Designing a minibinder against a bacterial peptidyl-prolyl cis-trans isomerase

An arginine stood out at this site, a positive charge beside a patch of phenylalanines and leucines. It belonged to the target, a bacterial peptidyl-prolyl cis-trans isomerase, which was paired with a 93-residue helical minibinder. All structures here were modeled, so every effect on binding is a prediction rather than a measurement.

Target sequence: MATTLGGFDLRLFPAAAPGHVENFLAYVTSGFYADTLVHRVIEGFVIQGGGFTAGPTSKPPTRPAIASEADNGLSNLRGTVSLALMGNDADSGTSQWFINLADNSFLDSPAVLSFTVFGEVSRNMAVVDQIAAVATGSAGGMNDVPIDDVVVSGATVAP

Starting binder: MKRKNEKIYELIKELIDVTMKEKKEEFEAQSNITAEEFAEQIKEKTKIEYEKDPDNLKNIFLAVVFIFDIVLTEPDSEEIKEIKKEIEKLLKQ

This is the structural model for those sequences.
Amino acid sequence: MATTLGGFDLRLFPAAAPGHVENFLAYVTSGFYADTLVHRVIEGFVIQGGGFTAGPTSKPPTRPAIASEADNGLSNLRGTVSLALMGNDADSGTSQWFINLADNSFLDSPAVLSFTVFGEVSRNMAVVDQIAAVATGSAGGMNDVPIDDVVVSGATVAP
Amino acid sequence: MKRKNEKIYELIKELIDVTMKEKKEEFEAQSNITAEEFAEQIKEKTKIEYEKDPDNLKNIFLAVVFIFDIVLTEPDSEEIKEIKKEIEKLLKQ
Repeated sequence: MATTLGGFDLRLFPAAAPGHVENFLAYVTSGFYADTLVHRVIEGFVIQGGGFTAGPTSKPPTRPAIASEADNGLSNLRGTVSLALMGNDADSGTSQWFINLADNSFLDSPAVLSFTVFGEVSRNMAVVDQIAAVATGSAGGMNDVPIDDVVVSGATVAP
Repeated sequence: MKRKNEKIYELIKELIDVTMKEKKEEFEAQSNITAEEFAEQIKEKTKIEYEKDPDNLKNIFLAVVFIFDIVLTEPDSEEIKEIKKEIEKLLKQ
């Protein structure tokens, strides 16, 4: 992913989370993430994107929710990427991703609401940490929103 | 200190109980389980994670808040805000 603070790379785990990887790649290859924000930054916990454009303005998902794969044996360790959920429904993930800034094993299966890990930051975790350090405030009825937008300018599949 | 960590842990449990009591109607309108059942599940996970690493209370607190932000939309009451403030104060020490 390329952002206004720099680019970082994700390595995906198709053996562990085949449905999540297929879903994420579909959003990437369709260009969905271009001009989306990292709209939520919780210092020391996560950064989250893939659901809003500038304003912030909601960007509706273009694909149905996918089934949870959170029982795949992977943990929400620092540097891993997981699919965000909506409501009390582990099968509600669509376009929104988050990156763990710390070892967040509370989010792992078995749990009340378990978040599926489907990849990890493979290059430039320092860029992710720079994003995590931005100043935040409340905007658009949301908390933890970067005061100066962090914009995903694009995402591509590497060969 | 052991005593500080135990106080933070008790406050996280209080946060869970108070939040689910106050926002019970909103939660149950969209869920197959009662607010009390959800509170007990979150407290059980809290206990498990605390027992694994007593120094993990900051991440446990942030995870609980993160989950509540996903499942609940009503603004926090003053009582919830005060519990969060006290937890944050103790974590900072």

The binder's third helix lay across target Arg40, Phe45 and Phe106, while its second helix met target Phe106 and Val112. Each candidate was made from the best design so far and compared with it.

The first candidate carried I70T in the third helix, where Ile70 had touched target Met86, Gly87, Leu113 and Phe115. Association was predicted to be favored, and this became the best design so far. Thr70 kept the backbone hydrogen bond to target Gly87 and rested against Leu85 and Leu113, while binder Gln30 gained a bond to the target's Asn88 backbone. A smaller, more polar residue may suit this loop.

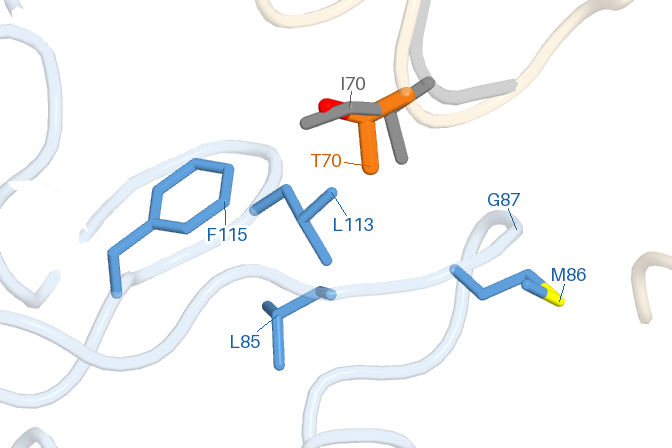
I70T beside target Leu85, Gly87 and Leu113, with the old side chain gray, the new one orange and target residues blue. In every panel, a dashed line is a polar contact in that particular model; a bond that most other predictions lack is treated as absent in the text.

Next came Q41R, N59Q and D69E. Binder Gln41 had touched target Val112, Asn59 had hydrogen-bonded to target Asn104, and Asp69 had formed a salt bridge with target Arg40. Predicted affinity was similar, so the mutations were not kept. Those contacts survived, with added hydrogen bonds from Gln59 to the target's Gly44 backbone and from Glu69 to target Asn143. Glu69 also approached target Asp144, whose like charge may have offset the additions.

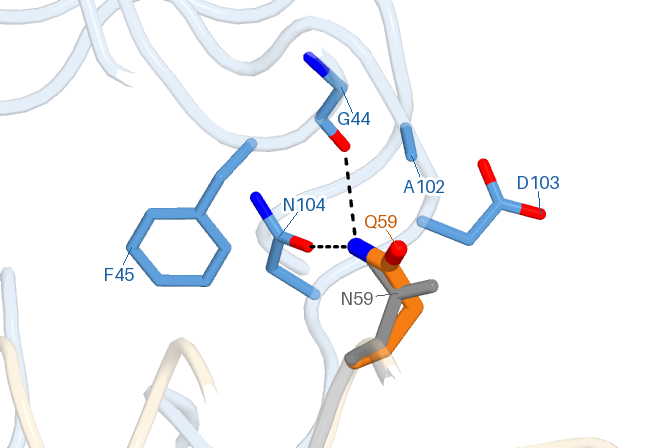
N59Q with target Gly44 and Asn104.

F66P replaced a third-helix ring that sat among target Arg40, Phe45, Val46, Phe98, Leu107 and Phe115. The modeled interaction suffered badly, and the binder could not be placed reliably. Proline lacks both the ring and the backbone NH that a helix uses, so it probably disturbed packing and helix together.

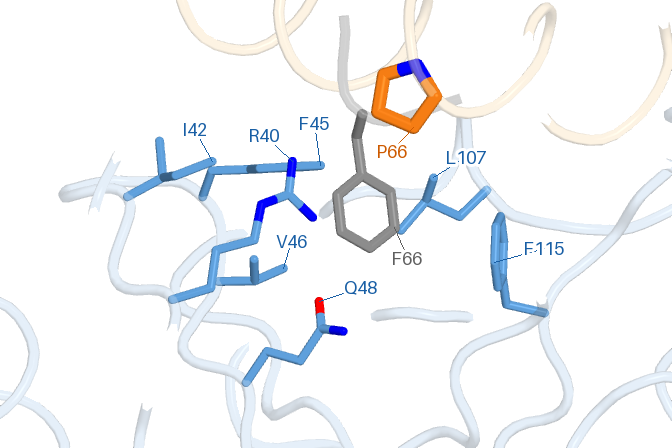
F66P with target Arg40, Phe45, Leu107 and Phe115.

Another candidate combined I42L, L62Q, F66L and V71A. Binder Ile42 had contacted target Val112, Leu62 target Phe45, Phe66 the aromatic pocket, and Val71 target Gly87 and Asn88. The computed outcome was a large loss of binding. Leu66 reached only target Phe45 and Leu107, and Ala71 lost target Gly87. An underfilled pocket was a plausible cause, though no mutation was isolated.

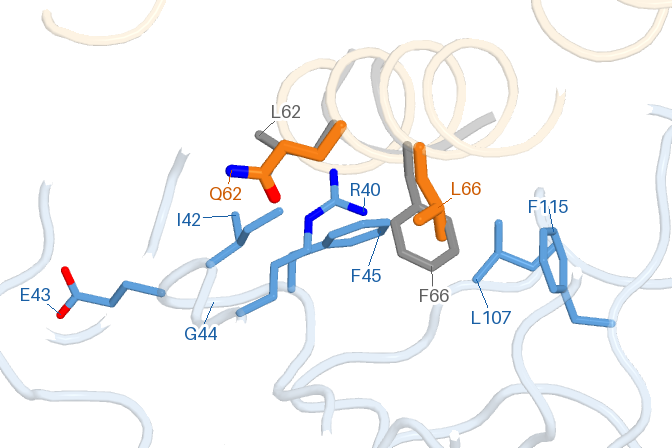
F66L and L62Q with target Ile42, Phe45 and Leu107.

F38I, I42F, T46Y and I60E followed. Binder Phe38 and Ile42 had leaned on target Val112, while Thr46 had grazed target Phe106 and Ile60 had packed against it. Predicted binding declined steeply. Phe42 and Tyr46 both reached target Phe106, but Ile38 hardly met target Val112 and Glu60 made no lasting contact. The new rings perhaps could not make up for lost packing and a charge near a nonpolar surface.

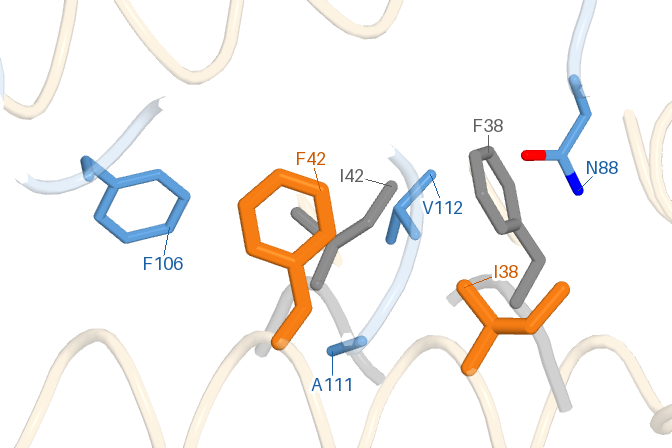
I42F and F38I with target Phe106 and Val112.

F27T, Q41V, N59D and L62M altered binder residues that had contacted target Asn88, Val112, Asn104 and Phe45, respectively. This variant was expected to lose a great deal of affinity. No dependable bound arrangement emerged, so the contacts could not show which mutation was responsible.

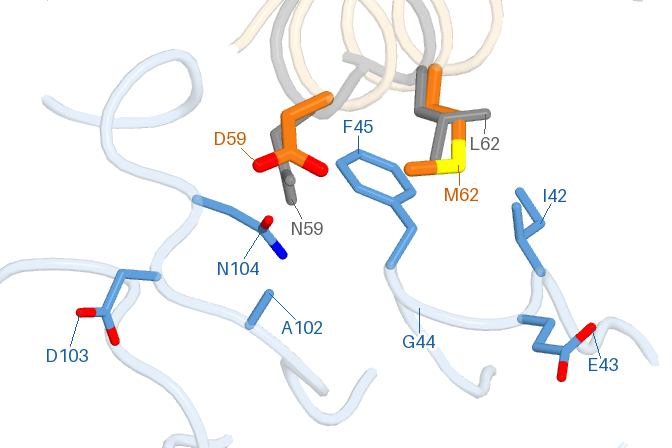
L62M and N59D with target Phe45 and Asn104.

Q41R and N59Q returned, with K45H and N56M. Binder Gln41 had touched target Val112, Asn59 had bonded to target Asn104, and the loop residue Asn56 had no regular partner. Binder Lys45 had lain against target Phe106 and Ala111 and bonded to the Pro110 backbone. Modeled association was favored, and all four were carried forward.

Arg41 now bonded to the target's Ala111 backbone, His45 lay against target Phe106 and Ser109, Met56 brushed target Asp103, and Gln59 bridged target Gly44 and Asn104. Since Q41R and N59Q had appeared in a neutral candidate, His45 or Met56 may have made the difference, but neither was tested alone.

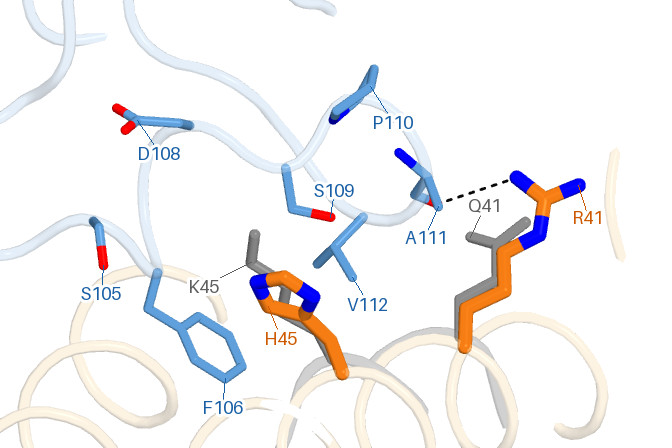
K45H and Q41R with target Phe106, Ser109 and Ala111.

F66V exchanged the ring lying against target Arg40, Phe45, Phe98, Leu107 and Phe115 for a branched side chain. Predicted affinity was lower. Val66 touched only target Phe45, and binder Thr70 lost its contact with target Phe115. Being hydrophobic was apparently not enough without the reach to fill the pocket.

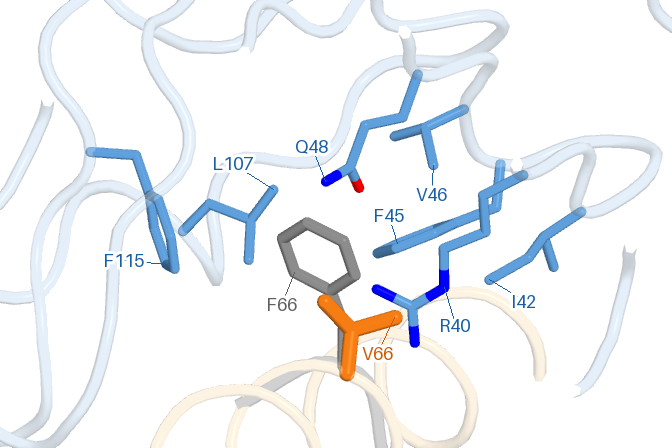
F66V with target Phe45, Leu107 and Phe115.

M1G, T19V and D69E came next. Binder Met1 and Thr19 had no persistent target contacts, while Asp69 paired with target Arg40. The modeled interaction benefited, and all three joined the best design so far. Glu69 kept the salt bridge but sat near target Asp144, and Gly1 and Val19 stayed off the interface. The contacts did not explain the gain, and D69E had earlier been part of a neutral combination.

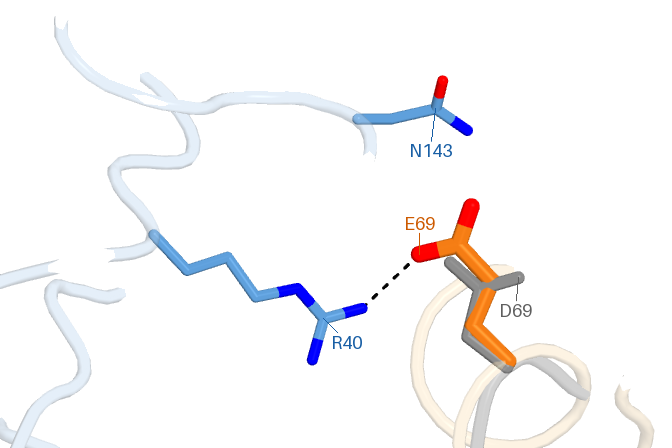
D69E with target Arg40 and Asn143.

F66S put a hydroxyl where the binder's ring had filled the aromatic pocket. The predicted outcome was a loss of binding. Ser66 hydrogen-bonded to target Arg40 and still touched Phe45, but no longer reached Phe98, Leu107 or Phe115. The polar bond was probably poor compensation for that buried surface.

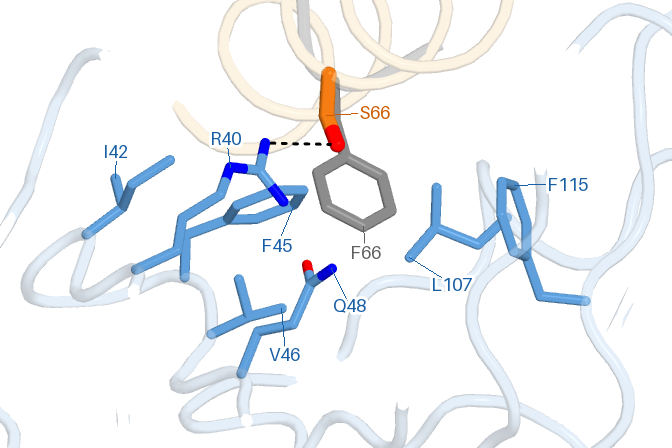
F66S with target Arg40, Phe45 and Phe115.

F38K, I60R and E69K replaced binder residues that had met target Val112, Phe106 and Arg40, respectively. Computed binding declined sharply. Lys38 found hydrogen bonds to target Asn88 and the Val112 backbone, and Arg60 still touched target Phe106, but Lys69 now faced target Arg40 with a like charge. Turning a salt bridge into a repulsion likely contributed, though the other mutations could have too.

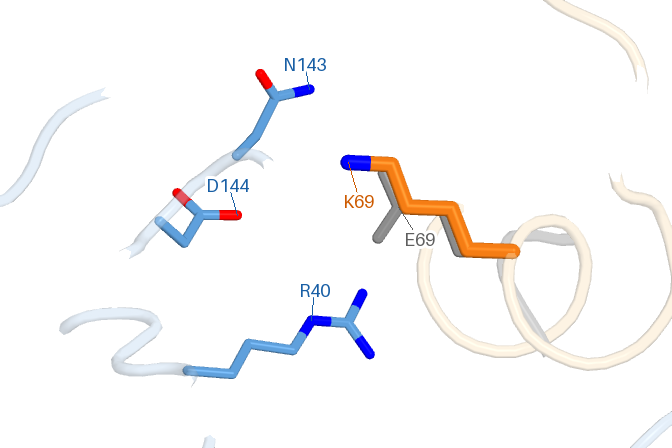
E69K with target Arg40 and Asp144.

F38T changed only the second-helix ring resting on target Val112. The variant was predicted to lose affinity. Thr38 scarcely reached that valine, and binder Arg41 lost its bond to target Ala111. New packing elsewhere did not compensate, which suggested that the ring helped seat the helix against this target loop.

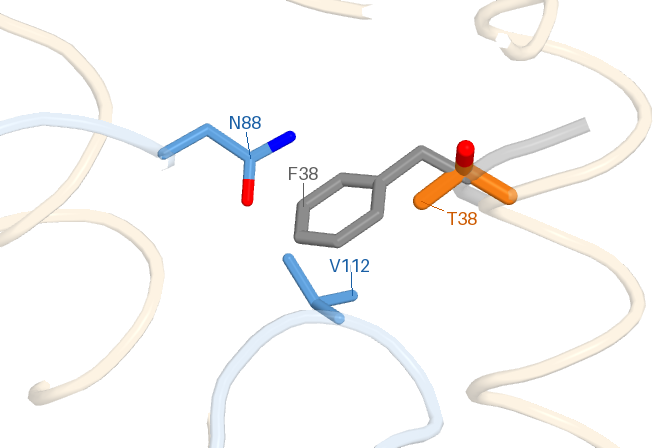
F38T with target Asn88 and Val112.

The next candidate carried R41K, Q59N, I60T and E69L. Binder Arg41 had bonded to target Ala111 and Gln59 to target Gly44 and Asn104, while Ile60 had touched target Phe106 and Glu69 had paired with target Arg40. Predicted association was disfavored. The bonds to the target's Ala111 and Gly44 backbones disappeared, and Leu69 touched target Arg40 without a salt bridge. Thr60 kept target Phe106, but binder Ile67 lost it. Several losses may have added up.

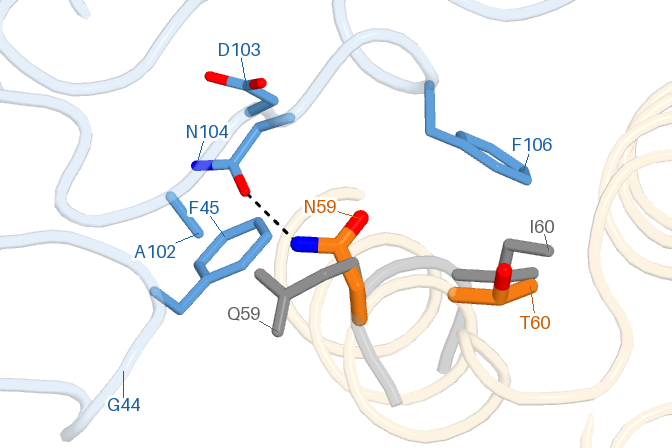
Q59N and I60T with target Gly44, Asn104 and Phe106.

Q30L, I67R and V71T were tried together. Binder Gln30 had bonded to the target's Asn88 backbone, Ile67 had nestled against target Phe106, Leu107 and Val112, and Val71 had touched target Gly87 and Asn88. Computed affinity was much lower. Arg67 and Thr71 both formed hydrogen bonds to the target backbone, while Leu30 only brushed target Asn88. Burying a charge among nonpolar residues may have cost more than the new bonds returned.

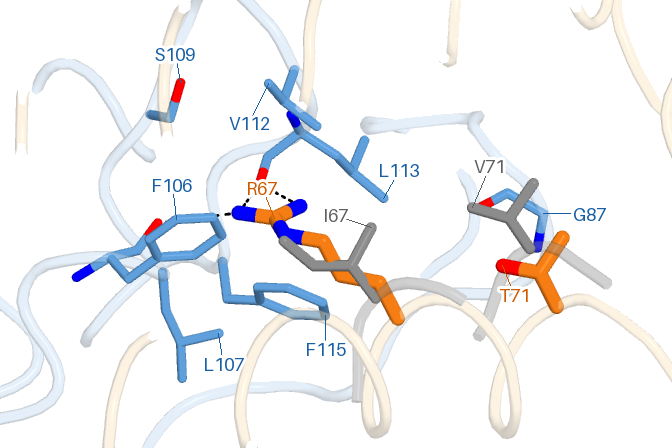
I67R and V71T with target Gly87, Phe106 and Leu113.

F27M, F38W, I60L and L62F swapped hydrophobic binder residues lying against target Asn88, Val112, Phe106 and Phe45, respectively. The modeled interaction suffered greatly. Each replacement kept its partner, but binder Ser31 lost its bond to target Asn88, and Gln59 lost those to target Gly44 and Asn104. The larger rings may have pushed neighboring polar groups out of position.

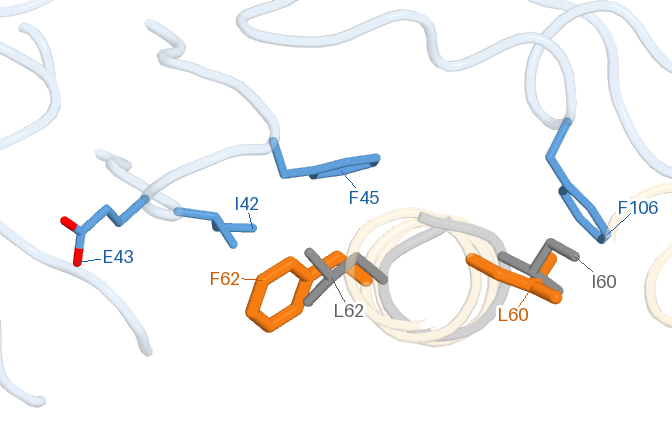
L62F and I60L with target Ile42, Phe45 and Phe106.

Then came F38N, E49R, L62F and A63E. Binder Phe38 had touched target Val112, Glu49 had bonded to target Ser105, Leu62 had met target Phe45, and Ala63 had sat against target Phe45 and Phe106. The predicted outcome was a large loss of binding, with no trustworthy model of the complex. A glutamate against those rings was one suspect, but there were no contacts to confirm it.

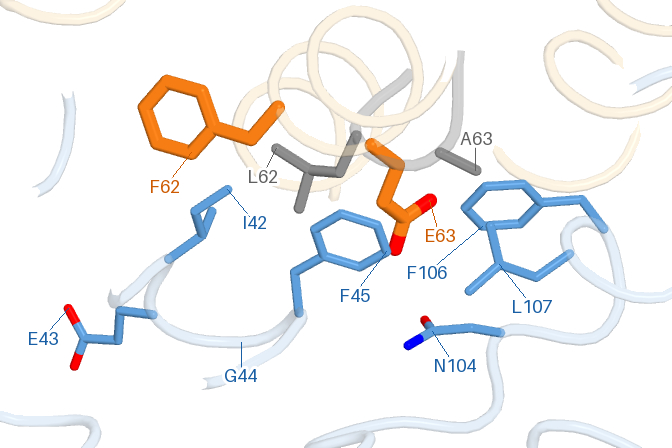
A63E and L62F with target Phe45 and Phe106.

E49L, A63M and F66H changed the binder's partner for target Ser105, its alanine against target Phe45 and Phe106, and its pocket ring. Modeled binding declined severely. Leu49 and Met63 both touched target Phe106, but binder Ile60, Val64 and Ile67 all lost it. His66 bonded to target Arg40 yet missed Phe98. Methionine may have propped the helix away, while histidine probably suited the pocket less well.

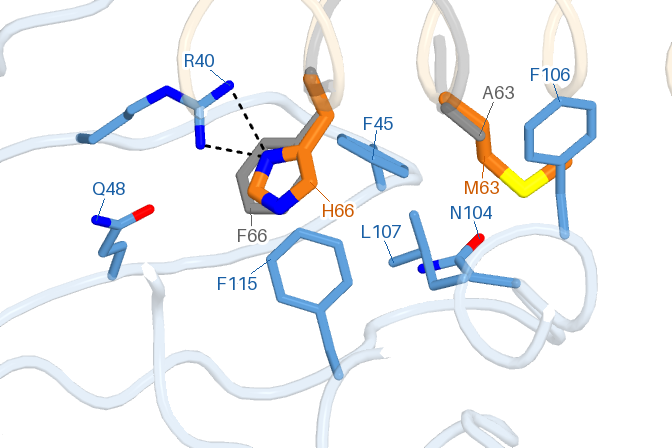
F66H and A63M with target Arg40, Phe45 and Phe106.

E49L was also tried alone, replacing the second-helix glutamate bonded to target Ser105. The variant was expected to keep about the same affinity and was not adopted. Leu49 traded the hydrogen bond for packing against target Phe106, apparently an even exchange. That pointed toward A63M, F66H or the combination as the source of the previous candidate's decline.

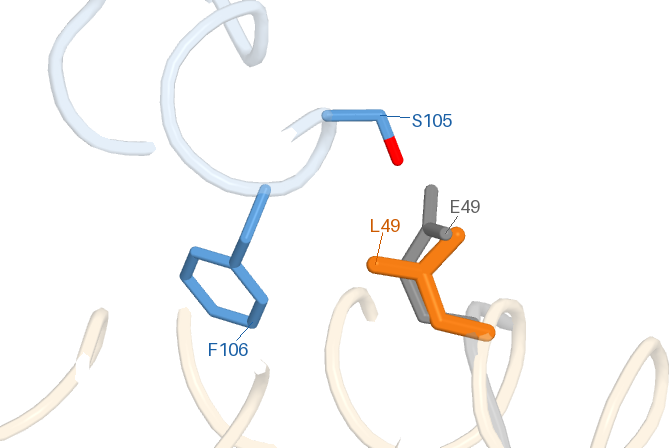
E49L with target Ser105 and Phe106.

The best design overall carried M1G, T19V, Q41R, K45H, N56M, N59Q, D69E and I70T. It was predicted to bind far better than the starting binder, and its interface was modeled with confidence.

Final binder: GKRKNEKIYELIKELIDVVMKEKKEEFEAQSNITAEEFAERIKEHTKIEYEKDPDMLKQIFLAVVFIFETVLTEPDSEEIKEIKKEIEKLLKQ

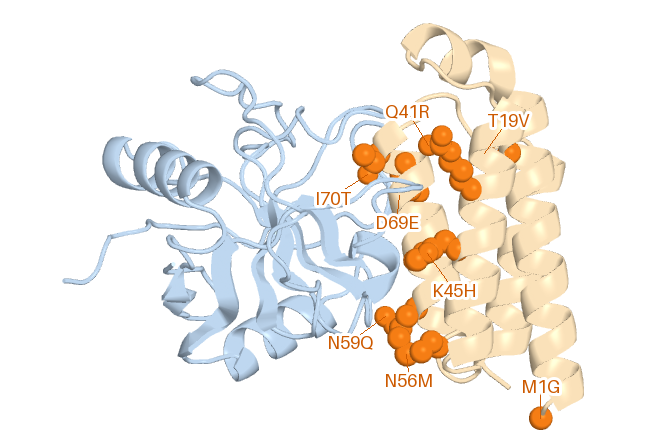
The final complex, with the target pale blue, the binder pale orange and side chains that differ from the start as orange spheres.

The predictions most clearly favored phenylalanine at binder position 66, filling the pocket formed by target Arg40, Phe45, Phe98, Leu107 and Phe115. Valine, serine and especially proline each fared worse there. Binder Phe38 likewise did better than threonine against target Val112. On the weaker evidence of combined mutations, the predictions favored a small Ala63 and nonpolar Ile60, Leu62 and Ile67 on the binder face covering target Phe45 and Phe106.

Around that core, the predictions favored threonine over isoleucine at binder position 70 and, again only in combinations, an acidic residue at 69 facing target Arg40, with binder Arg41, His45 and Gln59 along the target's loops. Binder position 49 accepted either glutamate or leucine. The things to avoid appeared to be an underfilled pocket, charges on the nonpolar face, a positive residue opposite target Arg40, and extra bulk that displaced neighboring contacts.